The chemical problem at this site on bacterial small ribosomal subunit protein uS4 was how to seat a helical binder on a largely helical surface where arginines, histidines and amide side chains lie interspersed with methionines and other nonpolar groups. A partner has to bury surface there while accommodating the polar groups it covers.

Target sequence: MARYIGPKCRRCRREGMLLFLKGEKCETIKCPIAKKKGAPGPHKKLLKKPSEYSTQLRAKQQVKRIYSVMERQFRRYFRDASKHKGMTGFNLLLSLEMRLDNAVKKLGFTISLNTARQMVSHKHIKVNDKIINIPSYEVKINDKIEVAGKMKENAAIRKSVEIAAKEGIIPWLTLDAANLTGSVIRQPLREEMSIAYNAERPIEQLIVELYSK

Starting minibinder, 71 residues: DDDEELIRFLLANVRRAAEEARQALRQREASPGNPEMRRILLIAARGDVATIEQTVRLIRRILRRMARREQ

Here is the predicted structure of the unmutated complex.
Amino acid sequence: MARYIGPKCRRCRREGMLLFLKGEKCETIKCPIAKKKGAPGPHKKLLKKPSEYSTQLRAKQQVKRIYSVMERQFRRYFRDASKHKGMTGFNLLLSLEMRLDNAVKKLGFTISLNTARQMVSHKHIKVNDKIINIPSYEVKINDKIEVAGKMKENAAIRKSVEIAAKEGIIPWLTLDAANLTGSVIRQPLREEMSIAYNAERPIEQLIVELYSK
Amino acid sequence: DDDEELIRFLLANVRRAAEEARQALRQREASPGNPEMRRILLIAARGDVATIEQTVRLIRRILRRMARREQ
Repeated sequence: MARYIGPKCRRCRREGMLLFLKGEKCETIKCPIAKKKGAPGPHKKLLKKPSEYSTQLRAKQQVKRIYSVMERQFRRYFRDASKHKGMTGFNLLLSLEMRLDNAVKKLGFTISLNTARQMVSHKHIKVNDKIINIPSYEVKINDKIEVAGKMKENAAIRKSVEIAAKEGIIPWLTLDAANLTGSVIRQPLREEMSIAYNAERPIEQLIVELYSK
Repeated sequence: DDDEELIRFLLANVRRAAEEARQALRQREASPGNPEMRRILLIAARGDVATIEQTVRLIRRILRRMARREQ
């Protein structure tokens, strides 16, 4: 979170756009670009239009909401995605989609992602016959994901799984509803991820643009 | 305009998180003989509230920015 407007605010003026190097502080009355209207030159040429920034910020907030991750962890995912080969936006979404808590939710073991997260952190989920209590654990192809122990007999979980089995689960997972066991059978396609795909303005591309400036 | 559009978007996110919290608490009420599930659902609802809190802080910053522009 940004708390300082000194030299970094001069960078905003040099670049002609709000860089948000200090985060929330760049939105305060102390930021020279945010404060001054009608400054000659800079706002005419180089300031990013509010609609573009707003669209990019909304894209980030949507992804954070869908995967229920906070800003600190989201930034780490973005940084790691930018270091890997391939498209940064796809790598970001893939890392988020392959989280254990998301997989638990997508298998239908719970209705909500936050409940799935707590199921994982409270040691009610096994991966390959071992308890994994890290919600951000990255599931891999061929991983077996299973409700552990006596939680398998929980009525709420079984009801959730029955509903999910009737509606059909996403194609990159398989579900054995009777045994409350699922498997990752392949990498998800972009169109299968929790974030809706828009070929004209993909949400992940908006996020890449947000952080590239 | 854009700030108003962004606030409407963020308020919709607050609404969605609040509904998720409400649903978790309803499931908790429906689980009287299941103390571990009740605990899990309560903590999940607290996560939704944390999401609301963070989103509201961002909304407050945007509202403050809009008020300053009208000075």

All structures and binding outcomes described here were computational predictions, and none was backed by experiment.

In the starting model, the binder's first helix ran along the target from P50 to R65. Its second helix met target M70, the stretch from N114 to H124, and M151 and I157. Each variant carried one binder mutation and was compared with the template, meaning the best design at that point.

With I43G, the binder ranked far above the starting design in predicted binding. The isoleucine, on the second helix, had rested against target Q118, whereas glycine only grazed it. Since less contact gave a better result, the branched hydrocarbon had probably been a poor fit beside this polar residue and may have hindered the seating of the helix. I43G was carried forward into the template.

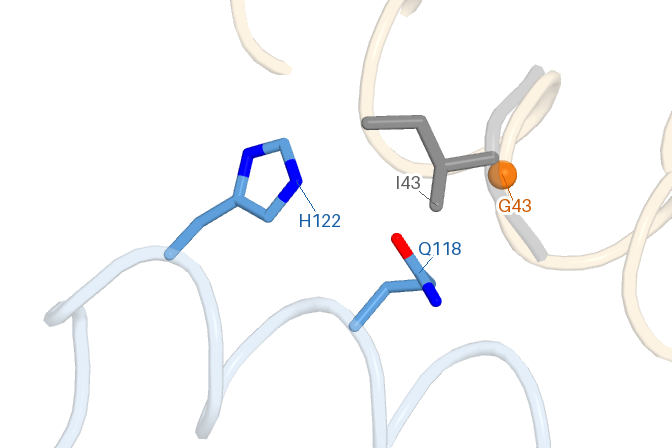
I43G beside target Q118 and H122, with the old side chain in gray, the new residue in orange and target residues in blue. Only one of the repeated predictions is pictured each time, with dashes for its possible hydrogen bonds; the text follows the consensus of the predictions, so the two can differ.

Taken on its own, D2L appeared to disfavor predicted binding strongly. Near the start of the first helix, the aspartate had lain against target P50 and S51 and hydrogen-bonded to the S51 backbone. With leucine, the binder could not be placed reliably. A small, charged group seemed better suited to this end of the site than a larger hydrocarbon.

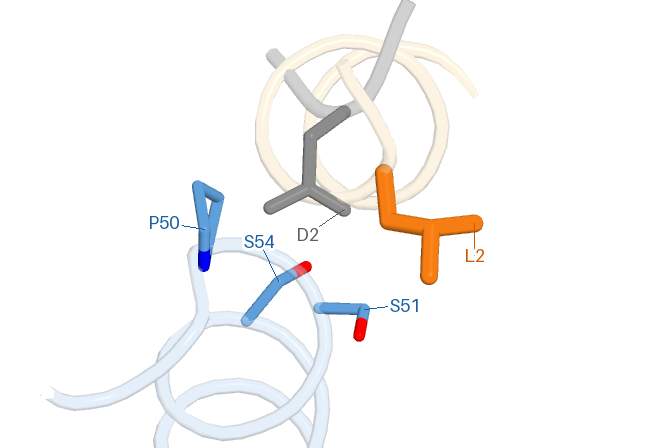
D2L laid onto the template's pose, with target P50, S51 and S54.

As a variant of the template, A44H was predicted to be a much weaker binder. The alanine methyl on the second helix had nestled against target N114 and T115, and the histidine variant yielded no dependable bound arrangement. The simplest inference was that an imidazole ring needed more room than this close approach allowed.

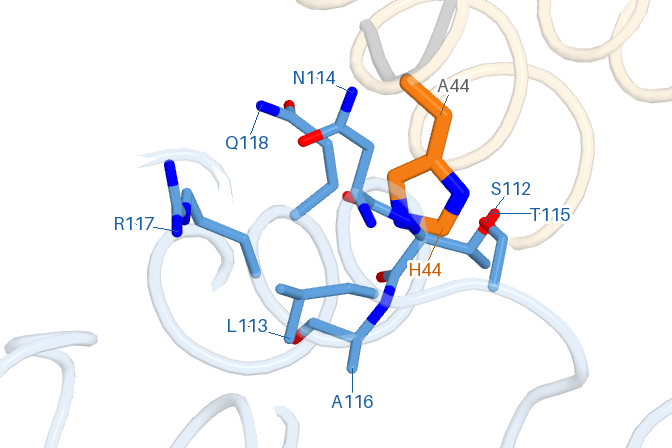
A44H superimposed on the template's pose, with the target segment from S112 to Q118.

In comparison to the template, the binder carrying M37G showed a large loss of predicted affinity. The methionine had reached from the second helix to target I157, while glycine made no lasting contact. The binder also shifted, and its L6 lost contact with target R58. Removing a hydrophobic support, perhaps while loosening the helix, apparently unsettled distant parts of the interface too.

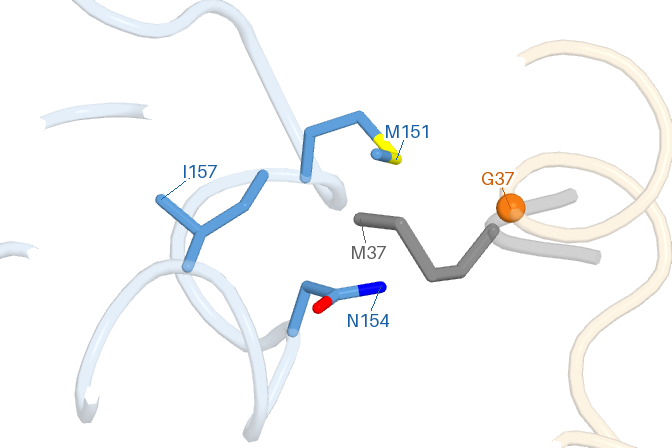
M37G with target M151, N154 and I157.

With L58M, the binder ranked alongside the template in predicted binding. Leucine on the second helix had only brushed target Q61. Methionine settled against it, and in a shifted pose binder F9 met that glutamine as well. The added contact brought no evident benefit, and the mutation was not kept.

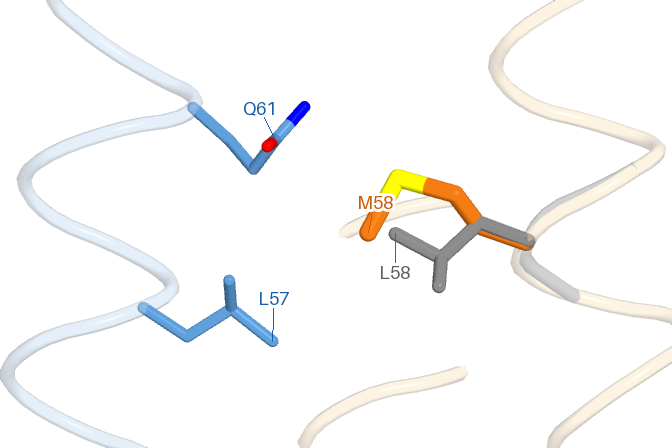
L58M near target L57 and Q61, with the old binder laid onto the new pose.

On its own, E36N appeared to weigh heavily against binding in the prediction. In the template, this second-helix glutamate had hydrogen-bonded to target H122 and H124 and leaned on H124 and M151. The asparagine variant had no trustworthy placement. The mutation both shortened the side chain and removed its charge, so this variant alone could not separate the two effects.

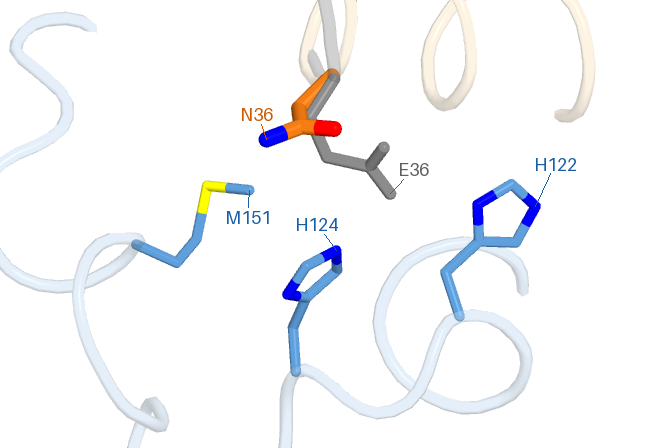
E36N laid onto the template's pose, with target H122, H124 and M151.

As a variant of the template, T51M was a stronger predicted binder. Threonine on the second helix had scarcely reached target S68 and M70, but methionine lay against both, and binder Q54 gained a hydrogen bond to target K64. The longer, flexible, nonpolar side chain plausibly filled a gap over this target loop. T51M joined I43G in the template.

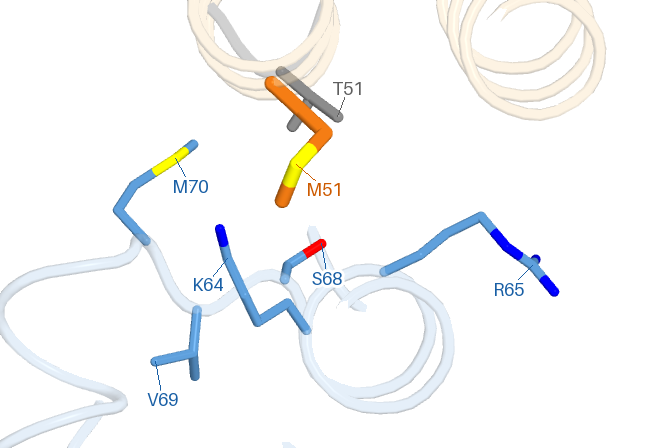
T51M with target K64, R65, S68, V69 and M70.

Compared with this updated template, the binder carrying D2L showed a large drop in computed affinity. Here the aspartate had simply rested on target P50, and leucine again left the binding mode unresolved. Because this template lacked the hydrogen bond to target S51, loss of that bond could not explain both results. Aspartate's charge, or its tendency to stabilize the beginning of a helix, may have mattered more.

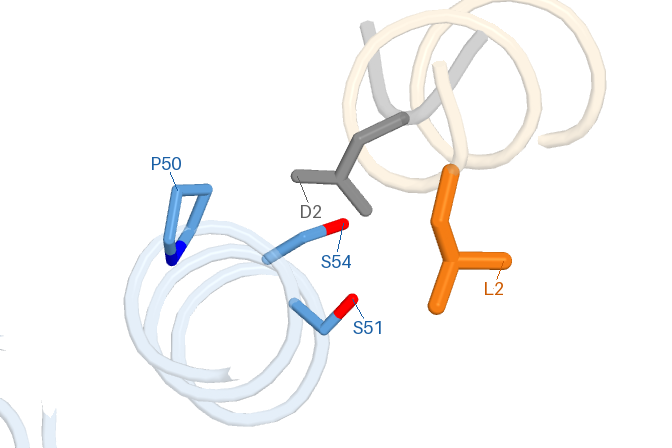
D2L superimposed on the updated template's pose, beside target P50, S51 and S54.

With D48T, the binder was predicted to rank far below the template. The aspartate on the second helix had formed a hydrogen bond with target N114, and no convincing complex emerged with threonine. Although threonine can also hydrogen-bond, its short, branched, neutral side chain probably could not reproduce the way a carboxylate met that amide.

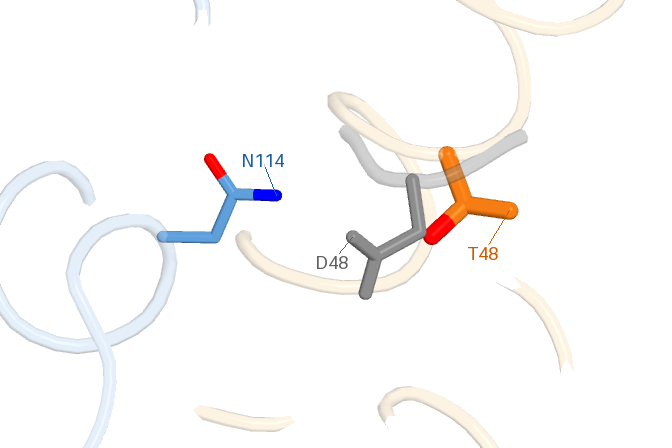
D48T laid onto the template's pose, with target N114.

Taken alone, F9Q appeared to disfavor binding in the model. The phenylalanine on the first helix had lain along target R58. Glutamine still touched that arginine and added a hydrogen bond to its backbone. A broad aromatic face was presumably worth more there than the new bond, which would have had to repay the cost of stripping water from the amide.

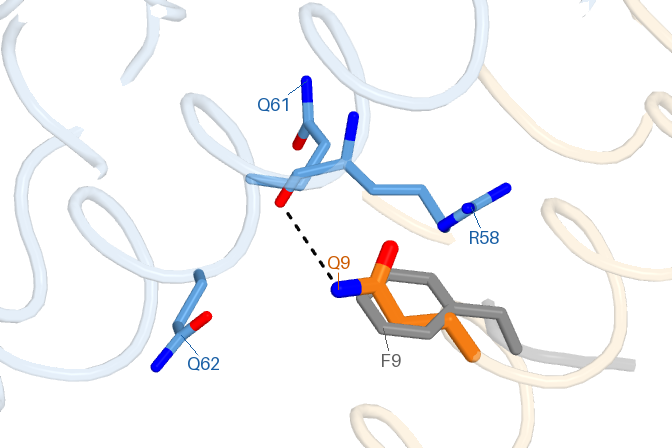
F9Q with target R58, Q61 and Q62.

As a variant of the template, E36D was predicted to bind about equally well. Aspartate stayed against target H124 but gave up glutamate's hydrogen bonds to H122 and H124 and its contact with M151, while binder I40 gained contact with target H124. Set beside the similarly sized asparagine, tried on the previous template, this suggested that negative charge mattered more than reach or those particular bonds. The template kept E36.

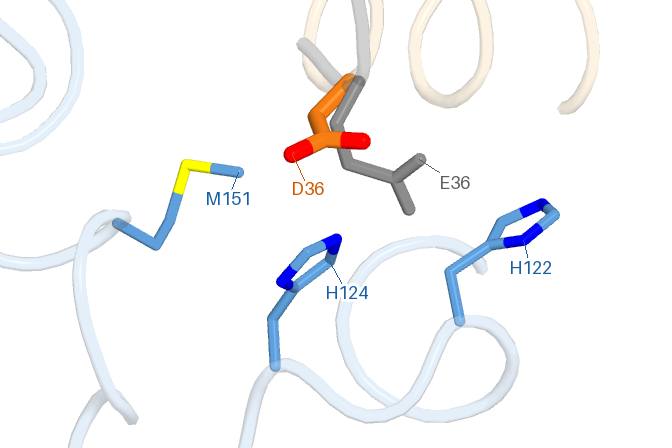
E36D with target H122, H124 and M151.

Relative to the template, the binder carrying G47P showed a loss of modelled affinity. Glycine had made only glancing contact with target M70 and N114. Proline pressed against N114, but binder M51 lost its contact with target S68. Proline lacks the backbone hydrogen that a helix relies on, so it may have distorted the second helix a turn away from that methionine.

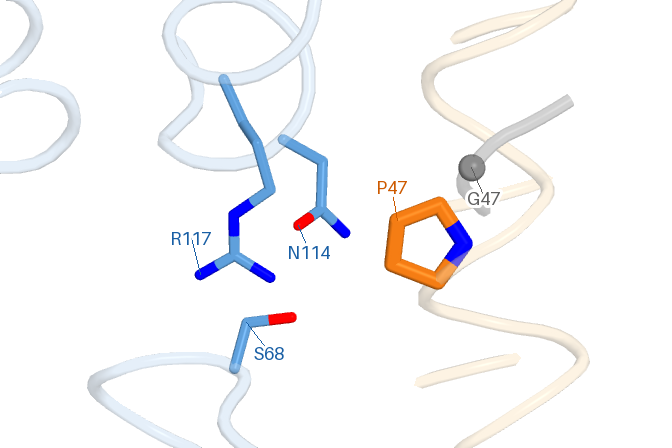
G47P with target S68, N114 and R117.

With G43N, the binder was expected to rank level with the template. Where glycine had hardly met target Q118, asparagine rested on it and hydrogen-bonded to target H122. The position could therefore hold a side chain, which suggested that isoleucine's drawback had been its shape or its nonpolar character. The new contacts gave no net advantage, and glycine stayed.

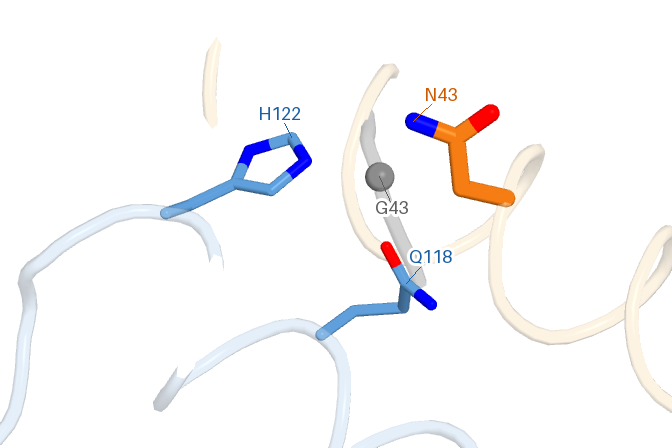
G43N with target Q118 and H122.

By itself, L6M appeared neutral for predicted binding. Leucine on the first helix had sat against target L57 and R58, and methionine preserved those contacts while extending to target S54. Either nonpolar side chain seemed adequate to cover this patch, so the template was unchanged.

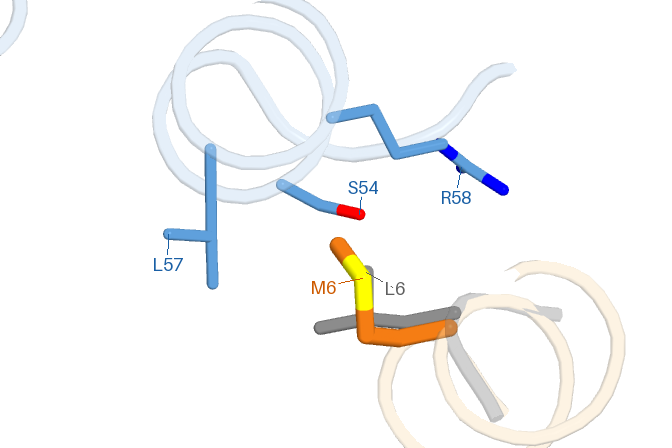
L6M with target S54, L57 and R58.

As a variant of the template, I40N was a far weaker binder by prediction. The second-helix isoleucine had been tucked against target Q118, M119 and H122, and with asparagine the binder found no well-defined position. An amide was probably a poor substitute for hydrocarbon on the patch around the target methionine.

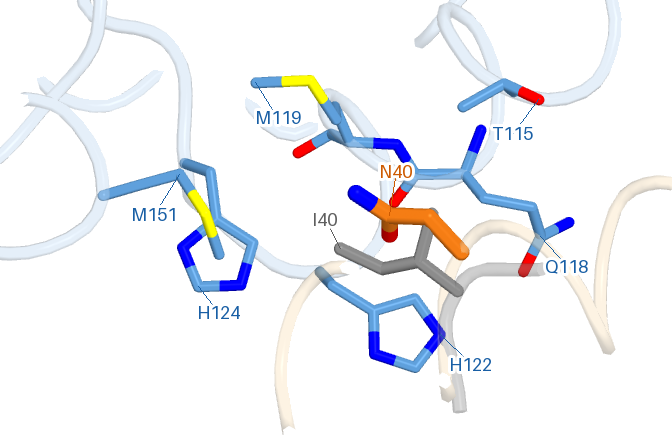
I40N laid onto the template's pose, with target residues including Q118, M119 and H122.

In comparison to the template, the binder carrying Q54I showed reduced predicted affinity. The glutamine on the second helix had touched target M70 and hydrogen-bonded to target K64 and the backbone of target E71. Isoleucine retained only the M70 contact, and the binder moved. The amide's bonds had likely helped fix its position in a way that nonpolar contact alone could not.

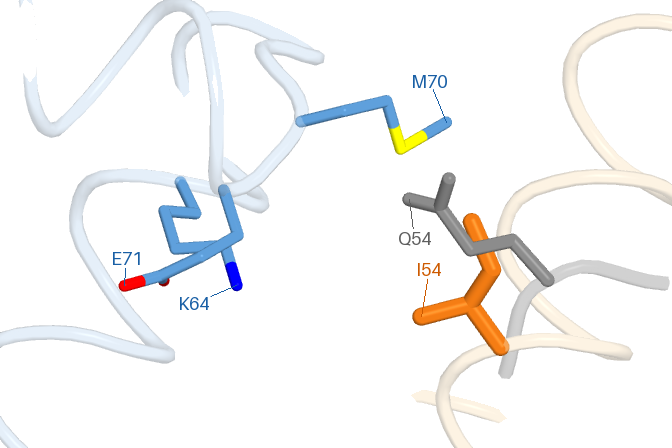
Q54I with target K64, M70 and E71.

With V49I, the binder ranked alongside the template in computed binding. Neither valine nor isoleucine at this second-helix position made persistent contact with the target, consistent with a conservative change away from the interface. It was not retained.

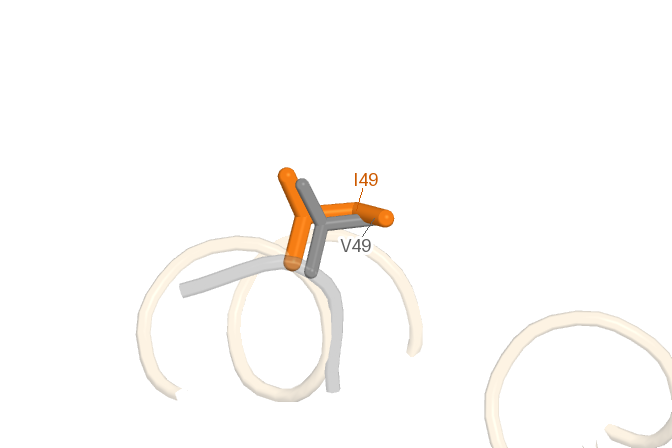
V49I, with no target residue close enough to be drawn.

Taken on its own, N13Q appeared to leave predicted binding about the same. Asparagine on the first helix had both touched and hydrogen-bonded to target R65. The longer glutamine remained against R65, also met target Q61, and bonded to the Q61 backbone instead. One polar interaction seemed to stand in for another, and the template kept N13.

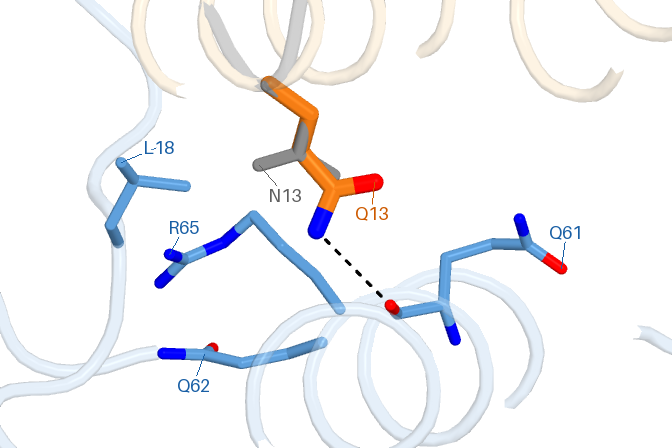
N13Q near target Q61, Q62 and R65, with the old binder laid onto the new pose.

The best design overall carried I43G and T51M. It ranked far above the starting design in predicted binding, and its interface was modelled with confidence.

Final sequence: DDDEELIRFLLANVRRAAEEARQALRQREASPGNPEMRRILLGAARGDVAMIEQTVRLIRRILRRMARREQ

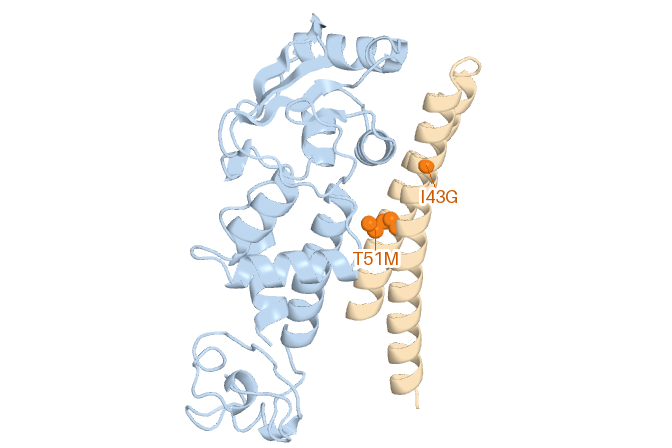
The whole final complex, with the target in pale blue, the binder in pale orange and the residues changed by I43G and T51M as orange spheres.

Taken together, the predictions favored a second helix that combined nonpolar support with well-placed polar groups. The support came from binder M37 against target I157, binder I40 against target Q118, M119 and H122, and binder M51 over target S68 and M70. The preferred polar groups were an acid of either length at binder position 36 near target H124, aspartate at 48 facing target N114, and glutamine at 54 reaching target K64 and the E71 backbone. Between these, the models preferred glycine or asparagine at binder position 43, a small alanine at 44, and glycine over proline at 47.

On the first helix, the predictions favored aspartate at position 2, leucine or methionine at 6, and an aromatic ring at 9 against target R58, with either amide serving at 13. They argued against isoleucine at 43, added bulk at 44 and proline within the second helix. They also disfavored replacing the acids at 2, 36 or 48 with the neutral residues tried, removing the amide at 54, or giving up the nonpolar side chains at 9, 37 and 40.